# Designing a nanobody against a Greek key crystallin domain

The target is a beta/gamma crystallin 'Greek key' domain-containing protein from Pseudomonadota; this sequence may be just one domain of it.

Target: MLKTKVIVASLLMLAWPAVMQGAQWDSVTNKMNPVMGEAVAYDRSDCTAPGGQGYMVFQDKPGVTYSYVGSVFNDKTSCITIGTRTRIRMYQHKDFKGKTKDIDNADYDAIKQEAFSGWWDDTMSSIKVWKK

The site spans a strand around target Tyr55, the loop from Gly63 to Phe73, and a patch around Lys94. The binder is a 122-residue nanobody, numbered sequentially rather than by an antibody scheme.

Starting binder: QVQLQESGGGLVQAGGSLRLSCAASGNIFKILEMGWYRQAPGKEREFVASINDGGKTDYADSVKGRFTISRDNAKNTVYLQMNSLKPEDTAVYYCAVVVRISPDNFRMEMYWGQGTQVTVSS

Predicted starting complex, target first:
């Protein structure tokens, strides 16, 4: 079955690995699945975005920094998924200030999911993401 | 892809003014928020100002009363009017946007400009 038909159709004349890099939407699970060097934050605590509900992709790329996640997603994160061999540091305030929470995914094969409760639920204002 | 074009940086004496502009173009369904950030040598990039699609603004404490952010939705352009400039405002200023790419979902992405140098001499 051509479950990758969007990728296959666009890639026959192009390098496959380059087009497949980056987070990918899974319509069965309603998740945006991060790759290495990425994290995906969700408003919902189950790390899903049914109907394409709010989520935001964060990336470890040159020239990209998240000293503020923006007013739409500020204080909205209830769950985060983290790509393989990726670490994040979440910050309570803009500009990498306030209390921090580190989450490390050292796994080579599996995305890590973490739902927040209590104080950290809906708290994040800035974030750093990096490959390990 | 989304591209951001910054302009308006330069050298100015303390007490002077500059106006930065940043135009967003590319595959954009909706611009949810536009903002300005700055990075001085050896420091972390810091928030300066933002404006959302409803016109609500936010400012860093260090620039309140001196800087004004505005946007022109027809041109997908954000402006930063910088008055009463101080040597401490010297930095590379970066434009950033939070966008939706598609009407079919609420995927949000953040894009950054290449930066424009602002130098305030004493």

All structures and binding effects here are predicted from modelled interfaces, not measured. Every change is to the binder, and each mutant is made from the running best, initially the starting design.

## 1. Positions 58 and 105

Q: After p.Asp58Asn and p.Asn105Thr, does the binder bind more or less avidly?

A: Much less avidly, the prediction suggests. In CDR2, Asp58 forms a salt bridge with target Lys94, which neutral asparagine cannot keep. In CDR3, Asn105 only grazes target Gly52 and Tyr55. The mutant has no reliable pose, so the cause is uncertain.

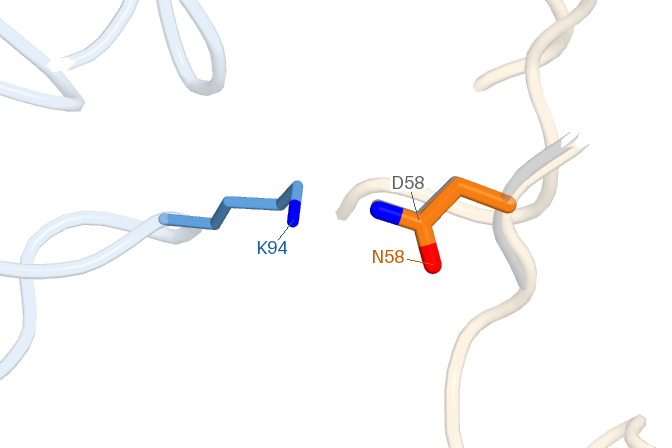
p.Asp58Asn near target Lys94, overlaid on the earlier pose, with the old side chain gray, the new one orange and the target blue. Throughout, dashed lines are the polar contacts of just the one model drawn; the description keeps to bonds found in a majority of the models.

## 2. Positions 33 and 108

Q: Is the p.Glu33Leu, p.Met108Trp mutant an improvement or a regression?

A: A large predicted regression, with no dependable pose. Glu33 in CDR1 hydrogen-bonds to target Ser71, which leucine's side chain cannot do. Met108 in CDR3 rests against target Gly54, Val72 and Phe73, where tryptophan may be too bulky.

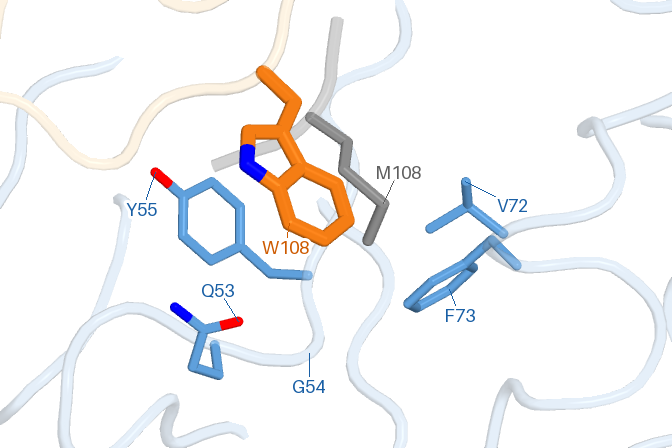
p.Met108Trp with target Gly54, Tyr55, Val72 and Phe73.

## 3. Positions 107 and 108

Q: Does the p.Arg107Phe, p.Met108Ile mutant gain or lose affinity?

A: It is predicted to lose a great deal, and its placement is unclear. Arg107 lies against target Met32 and Tyr55, while Met108 shares backbone hydrogen bonding with Tyr55. A rigid ring beside a beta-branched residue may fit this stretch poorly.

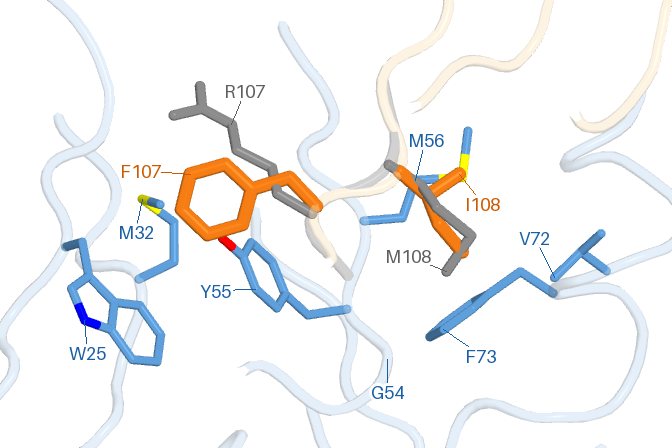
p.Arg107Phe and p.Met108Ile, overlaid on the earlier pose, with target Met32, Tyr55, Val72 and Phe73.

## 4. Positions 106 and 107

Q: After p.Phe106Trp and p.Arg107Ser, is binding more or less avid?

A: Less avid, by prediction. Phe106 covers target Gly52 and Gln53. Tryptophan adds bulk there, while serine lacks arginine's reach toward target Met32. Without a trustworthy pose, either could be responsible.

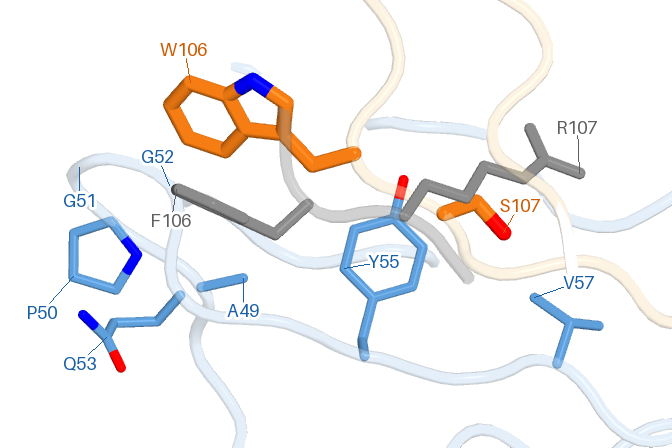
p.Phe106Trp and p.Arg107Ser with target Gly52, Gln53, Tyr55 and Val57.

## 5. Positions 106 and 108

Q: Do p.Phe106Asp and p.Met108Asp bring an improvement or a regression?

A: A steep predicted regression, without a settled pose. Two nonpolar packing side chains become short acids. Burying a charge against target Val72 and Phe73 would probably be costly.

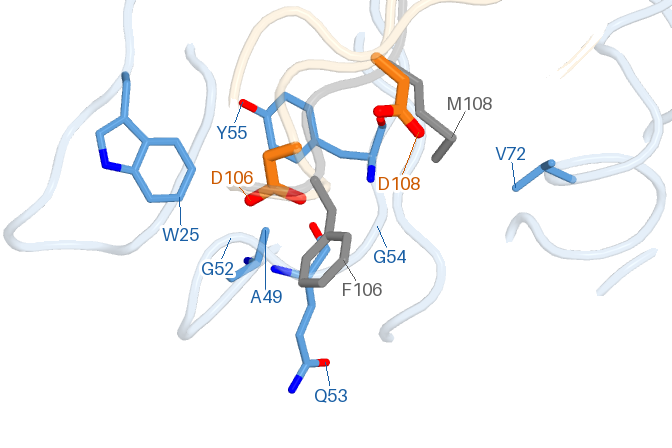
p.Phe106Asp and p.Met108Asp, overlaid on the earlier pose, with target Gly52, Gln53, Tyr55 and Val72.

## 6. Positions 58 and 105

Q: Does the p.Asp58Tyr, p.Asn105Lys mutant gain or lose affinity?

A: Predicted affinity falls sharply. Tyrosine removes the acid facing target Lys94, and lysine brings a charge near target Gly52 and Tyr55. Either may matter, but no clear pose emerges to tell.

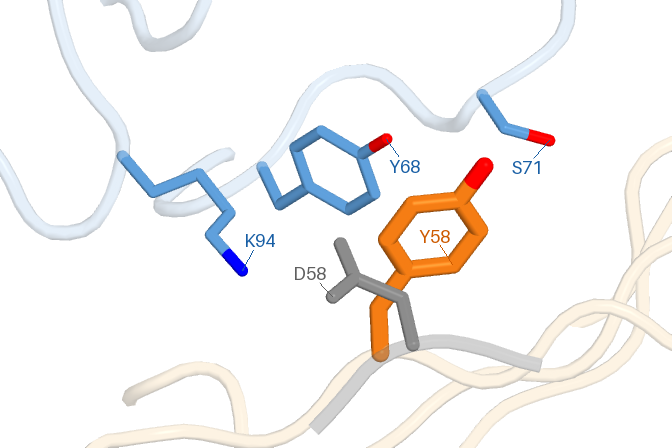
p.Asp58Tyr with target Tyr68, Ser71 and Lys94.

## 7. Positions 52, 107 and 110

Q: After p.Asn52Lys, p.Arg107Leu and p.Met110Arg, does the binder bind more or less avidly?

A: Far less avidly in the model, which cannot place it firmly. Asn52 in CDR2 only brushes target Ser71, and leucine shortens binder position 107. Met110 in CDR3 sits against target Met56 and Tyr66, a plausibly poor setting for a charge.

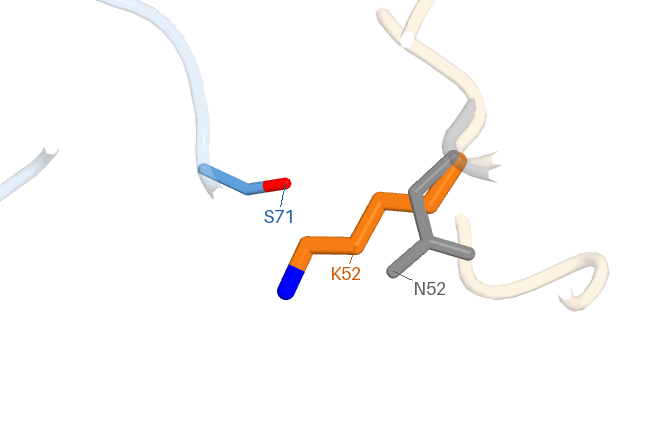
p.Asn52Lys, overlaid on the earlier pose, with target Ser71.

## 8. Positions 106 and 107

Q: Is the p.Phe106Trp, p.Arg107Lys mutant an improvement or a regression?

A: A predicted regression, again with an uncertain pose. Lysine keeps the positive charge yet fares much as serine does in mutant 4. The shared tryptophan may be the problem, or arginine's flat tip may matter beside target Tyr55.

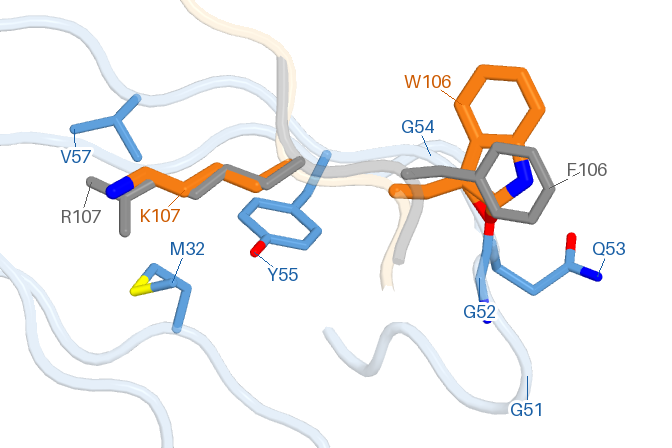
p.Phe106Trp and p.Arg107Lys with target Met32, Gly52, Gln53 and Tyr55.

## 9. Positions 33 and 110

Q: Does the p.Glu33Asp, p.Met110Phe mutant gain or lose affinity?

A: It loses heavily in the prediction and has no convincing pose. Aspartate may be too short to reach target Ser71, and phenylalanine may adapt less well than flexible methionine to target Met56 and Tyr66.

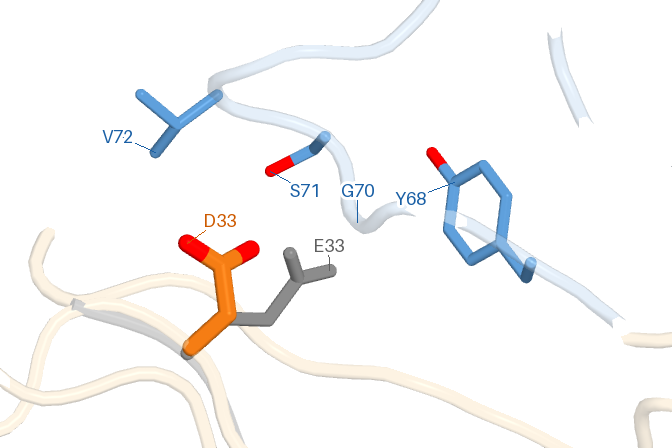
p.Glu33Asp, overlaid on the earlier pose, with target Gly70, Ser71 and Val72.

## 10. Positions 58 and 98

Q: After p.Asp58Glu and p.Val98Ile, is binding more or less avid?

A: More avid, the model suggests, and this becomes the running best. The longer acid trades the salt bridge with target Lys94 for a hydrogen bond to target Tyr68. In CDR3, Ile98 skims target Met56, Val69 and Gly70, where valine skims only Val69. Binder Arg107 gains target Val57, while Leu32 and Met110 each lose some packing. Neither change can be credited alone.

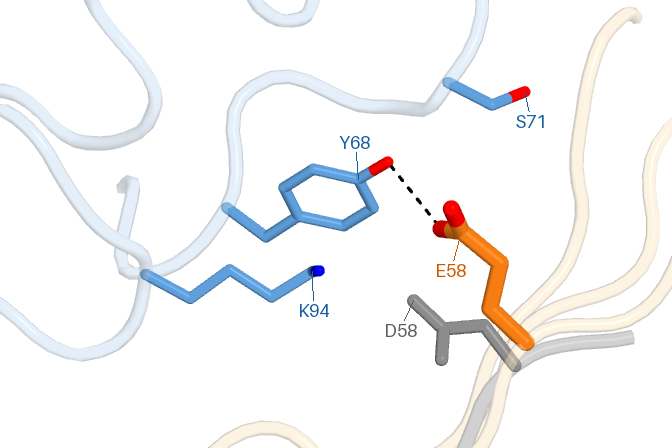
p.Asp58Glu with target Tyr68, Ser71 and Lys94.

## 11. Positions 106 and 108

Q: On this new background, are p.Phe106Asp and p.Met108Asp an improvement or a regression?

A: A large predicted regression, with no firm pose. Met108 here also touches target Met56 and has backbone hydrogen bonds with target Tyr55 and Val57. As in mutant 5, acids seem ill suited to this largely nonpolar surface.

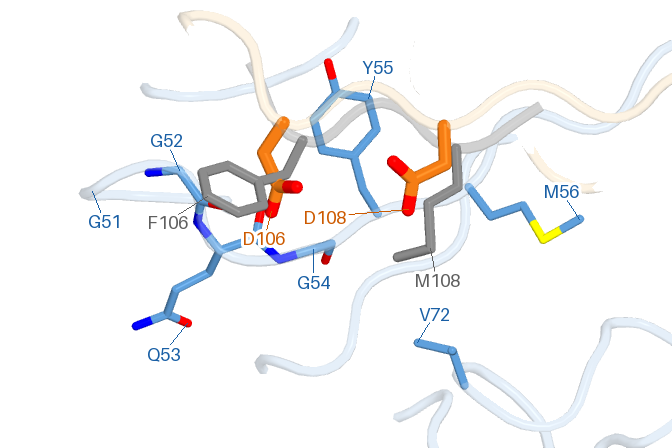
p.Phe106Asp and p.Met108Asp, overlaid on the earlier pose, with target Gly52, Tyr55, Met56 and Val72.

## 12. Positions 50, 58 and 107

Q: Does the p.Ser50Ala, p.Glu58Gly, p.Arg107His mutant gain or lose affinity?

A: It is expected to lose much of it, and its pose is unresolved. Ser50 in CDR2 scarcely meets target Tyr68. The likelier costs are removing Glu58's hydrogen bond to that tyrosine and replacing Arg107, which spans target Met32, Tyr55 and Val57.

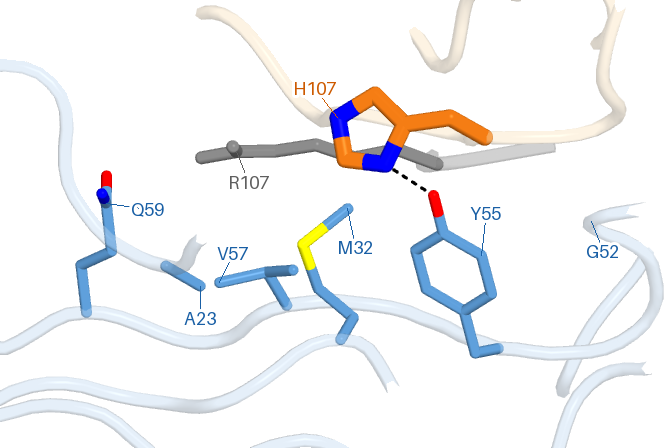
p.Arg107His with target Met32, Tyr55 and Val57.

## 13. Positions 50 and 52

Q: After p.Ser50Pro and p.Asn52Gln, does the binder bind more or less avidly?

A: More avidly, by prediction, and both changes carry forward. Gln52 turns a glancing contact into a hydrogen bond to target Ser71 and rests on target Val72, while Pro50 remains peripheral. Binder Glu33 and Ile98 also engage Val72, and Glu58 pairs with target Lys94. The benefit may be spread across these contacts.

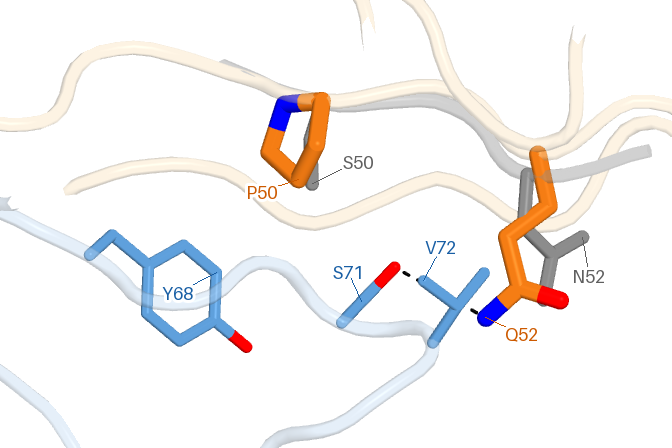
p.Ser50Pro and p.Asn52Gln with target Tyr68, Ser71 and Val72.

## 14. Positions 98 and 107

Q: Is the p.Ile98Val, p.Arg107Ser mutant an improvement or a regression?

A: A predicted regression. Valine gives up isoleucine's packing on target Met56 and Val72. Serine keeps target Tyr55 but loses Met32 and Val57, and binder Met108 loses its backbone bond to Val57. Despite a few gains elsewhere, the shorter side chains seem to leave the surface underfilled.

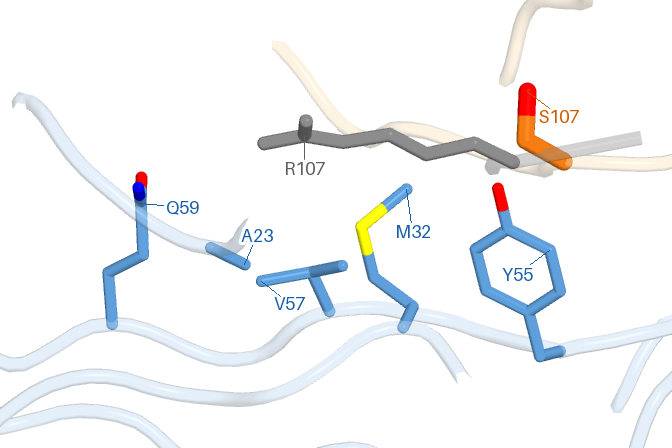
p.Arg107Ser with target Met32, Tyr55 and Val57.

## 15. Positions 50, 101 and 108

Q: Does the p.Pro50Ser, p.Ile101Glu, p.Met108Phe mutant gain or lose affinity?

A: It gains predicted affinity and becomes the running best. Phe108 keeps methionine's contacts with target Met56 and Phe73 and its backbone bonds, and adds target Gly54 and Val72. Binder Phe106 gains a backbone bond to target Tyr55. Position 50 stays marginal, and 101 in CDR3 has no lasting contact before or after. Better filling by the ring is plausible, though not isolated.

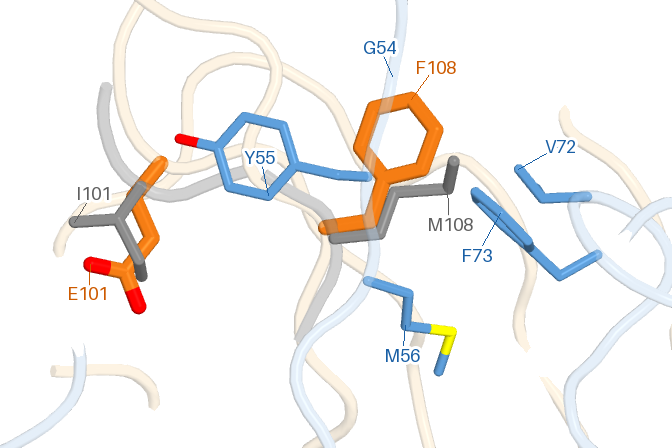
p.Met108Phe and p.Ile101Glu, with target Gly54, Met56, Val72 and Phe73.

## 16. Positions 52 and 106

Q: After p.Gln52Ser and p.Phe106Pro, is binding more or less avid?

A: More avid in the prediction, so both changes are kept. Pro106 rests on target Trp25 and Tyr55 instead of Gly52 and Gln53, retaining the backbone bond to Tyr55. Binder Asn105 now meets Trp25 and hydrogen-bonds to Tyr55. Proline may shape the loop favorably, outweighing position 52's lost hydrogen bond to target Ser71 and Glu58's lost salt bridge.

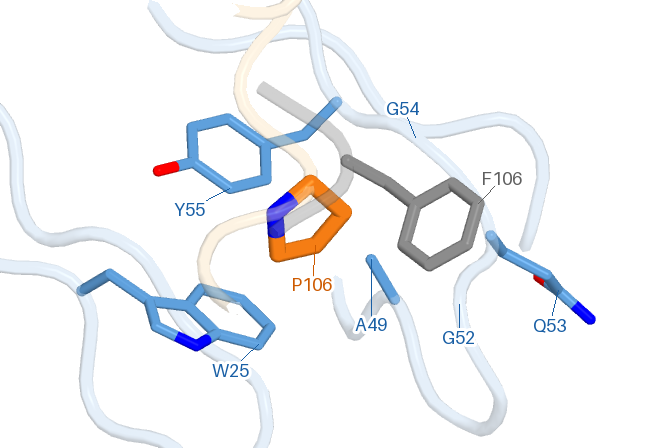
p.Phe106Pro with target Trp25, Gly52, Gln53 and Tyr55.

## 17. Positions 32 and 108

Q: Is the p.Leu32Tyr, p.Phe108Trp mutant an improvement or a regression?

A: A large predicted regression. In CDR1, Tyr32 loses leucine's faint contact with target Val72. Trp108 keeps target Val72 and Phe73 but loses Gly54, Met56 and the backbone bonds to Tyr55 and Val57. Binder Pro106 loses its backbone bond too, although Arg107 gains one and Glu58's salt bridge returns. The larger ring may push CDR3 off the target strand.

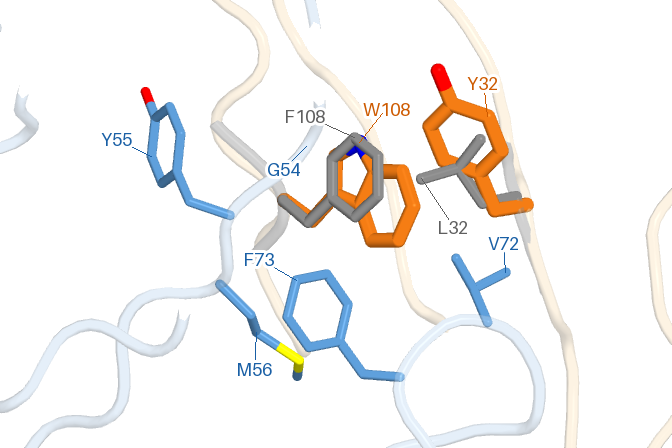
p.Phe108Trp and p.Leu32Tyr, with target Tyr55, Met56, Val72 and Phe73.

## What this target wants

Mutant 16 is the overall best, with a confidently modelled interface and far better predicted binding than the start. It carries p.Asn52Ser, p.Asp58Glu, p.Val98Ile, p.Ile101Glu, p.Phe106Pro and p.Met108Phe.

Final binder: QVQLQESGGGLVQAGGSLRLSCAASGNIFKILEMGWYRQAPGKEREFVASISDGGKTEYADSVKGRFTISRDNAKNTVYLQMNSLKPEDTAVYYCAVIVRESPDNPRFEMYWGQGTQVTVSS

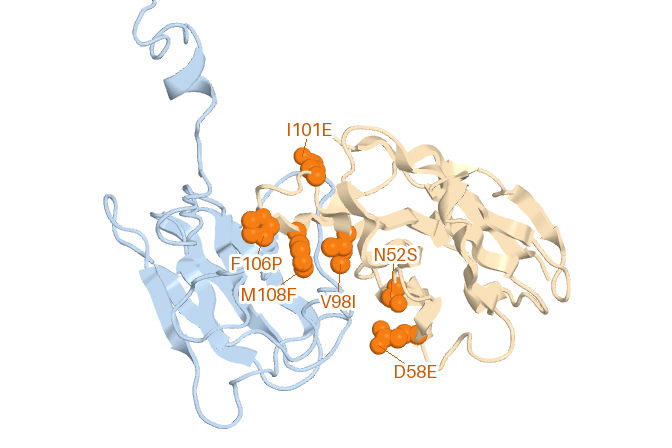
The final complex, target pale blue and binder pale orange, with side chains that differ from the start as orange spheres.

The predictions favor a CDR3 whose backbone pairs with target Tyr55 and Val57. Binder Phe108 fills the nonpolar patch of target Met56, Val72 and Phe73, flanked by Ile98 and Met110. Asn105 and compact Pro106 meet target Trp25 and Tyr55, while long Arg107 covers Tyr55 and Val57.

They also favor glutamates at binder positions 33 and 58, hydrogen-bonding to target Ser71 and Tyr68; the salt bridge to target Lys94 appears dispensable. Binder framework residues Tyr37, Arg45, Phe47 and Trp112 line the target's Gly63 to Tyr68 stretch, and Glu44 pairs with target Lys128, though none is varied here.

The predictions disfavor mutants with tryptophan or aspartate at binder positions 106 or 108, without an acid at 58, or with Glu33, Arg107 or Met110 replaced. Because changes always come in groups, each single-position preference remains an inference.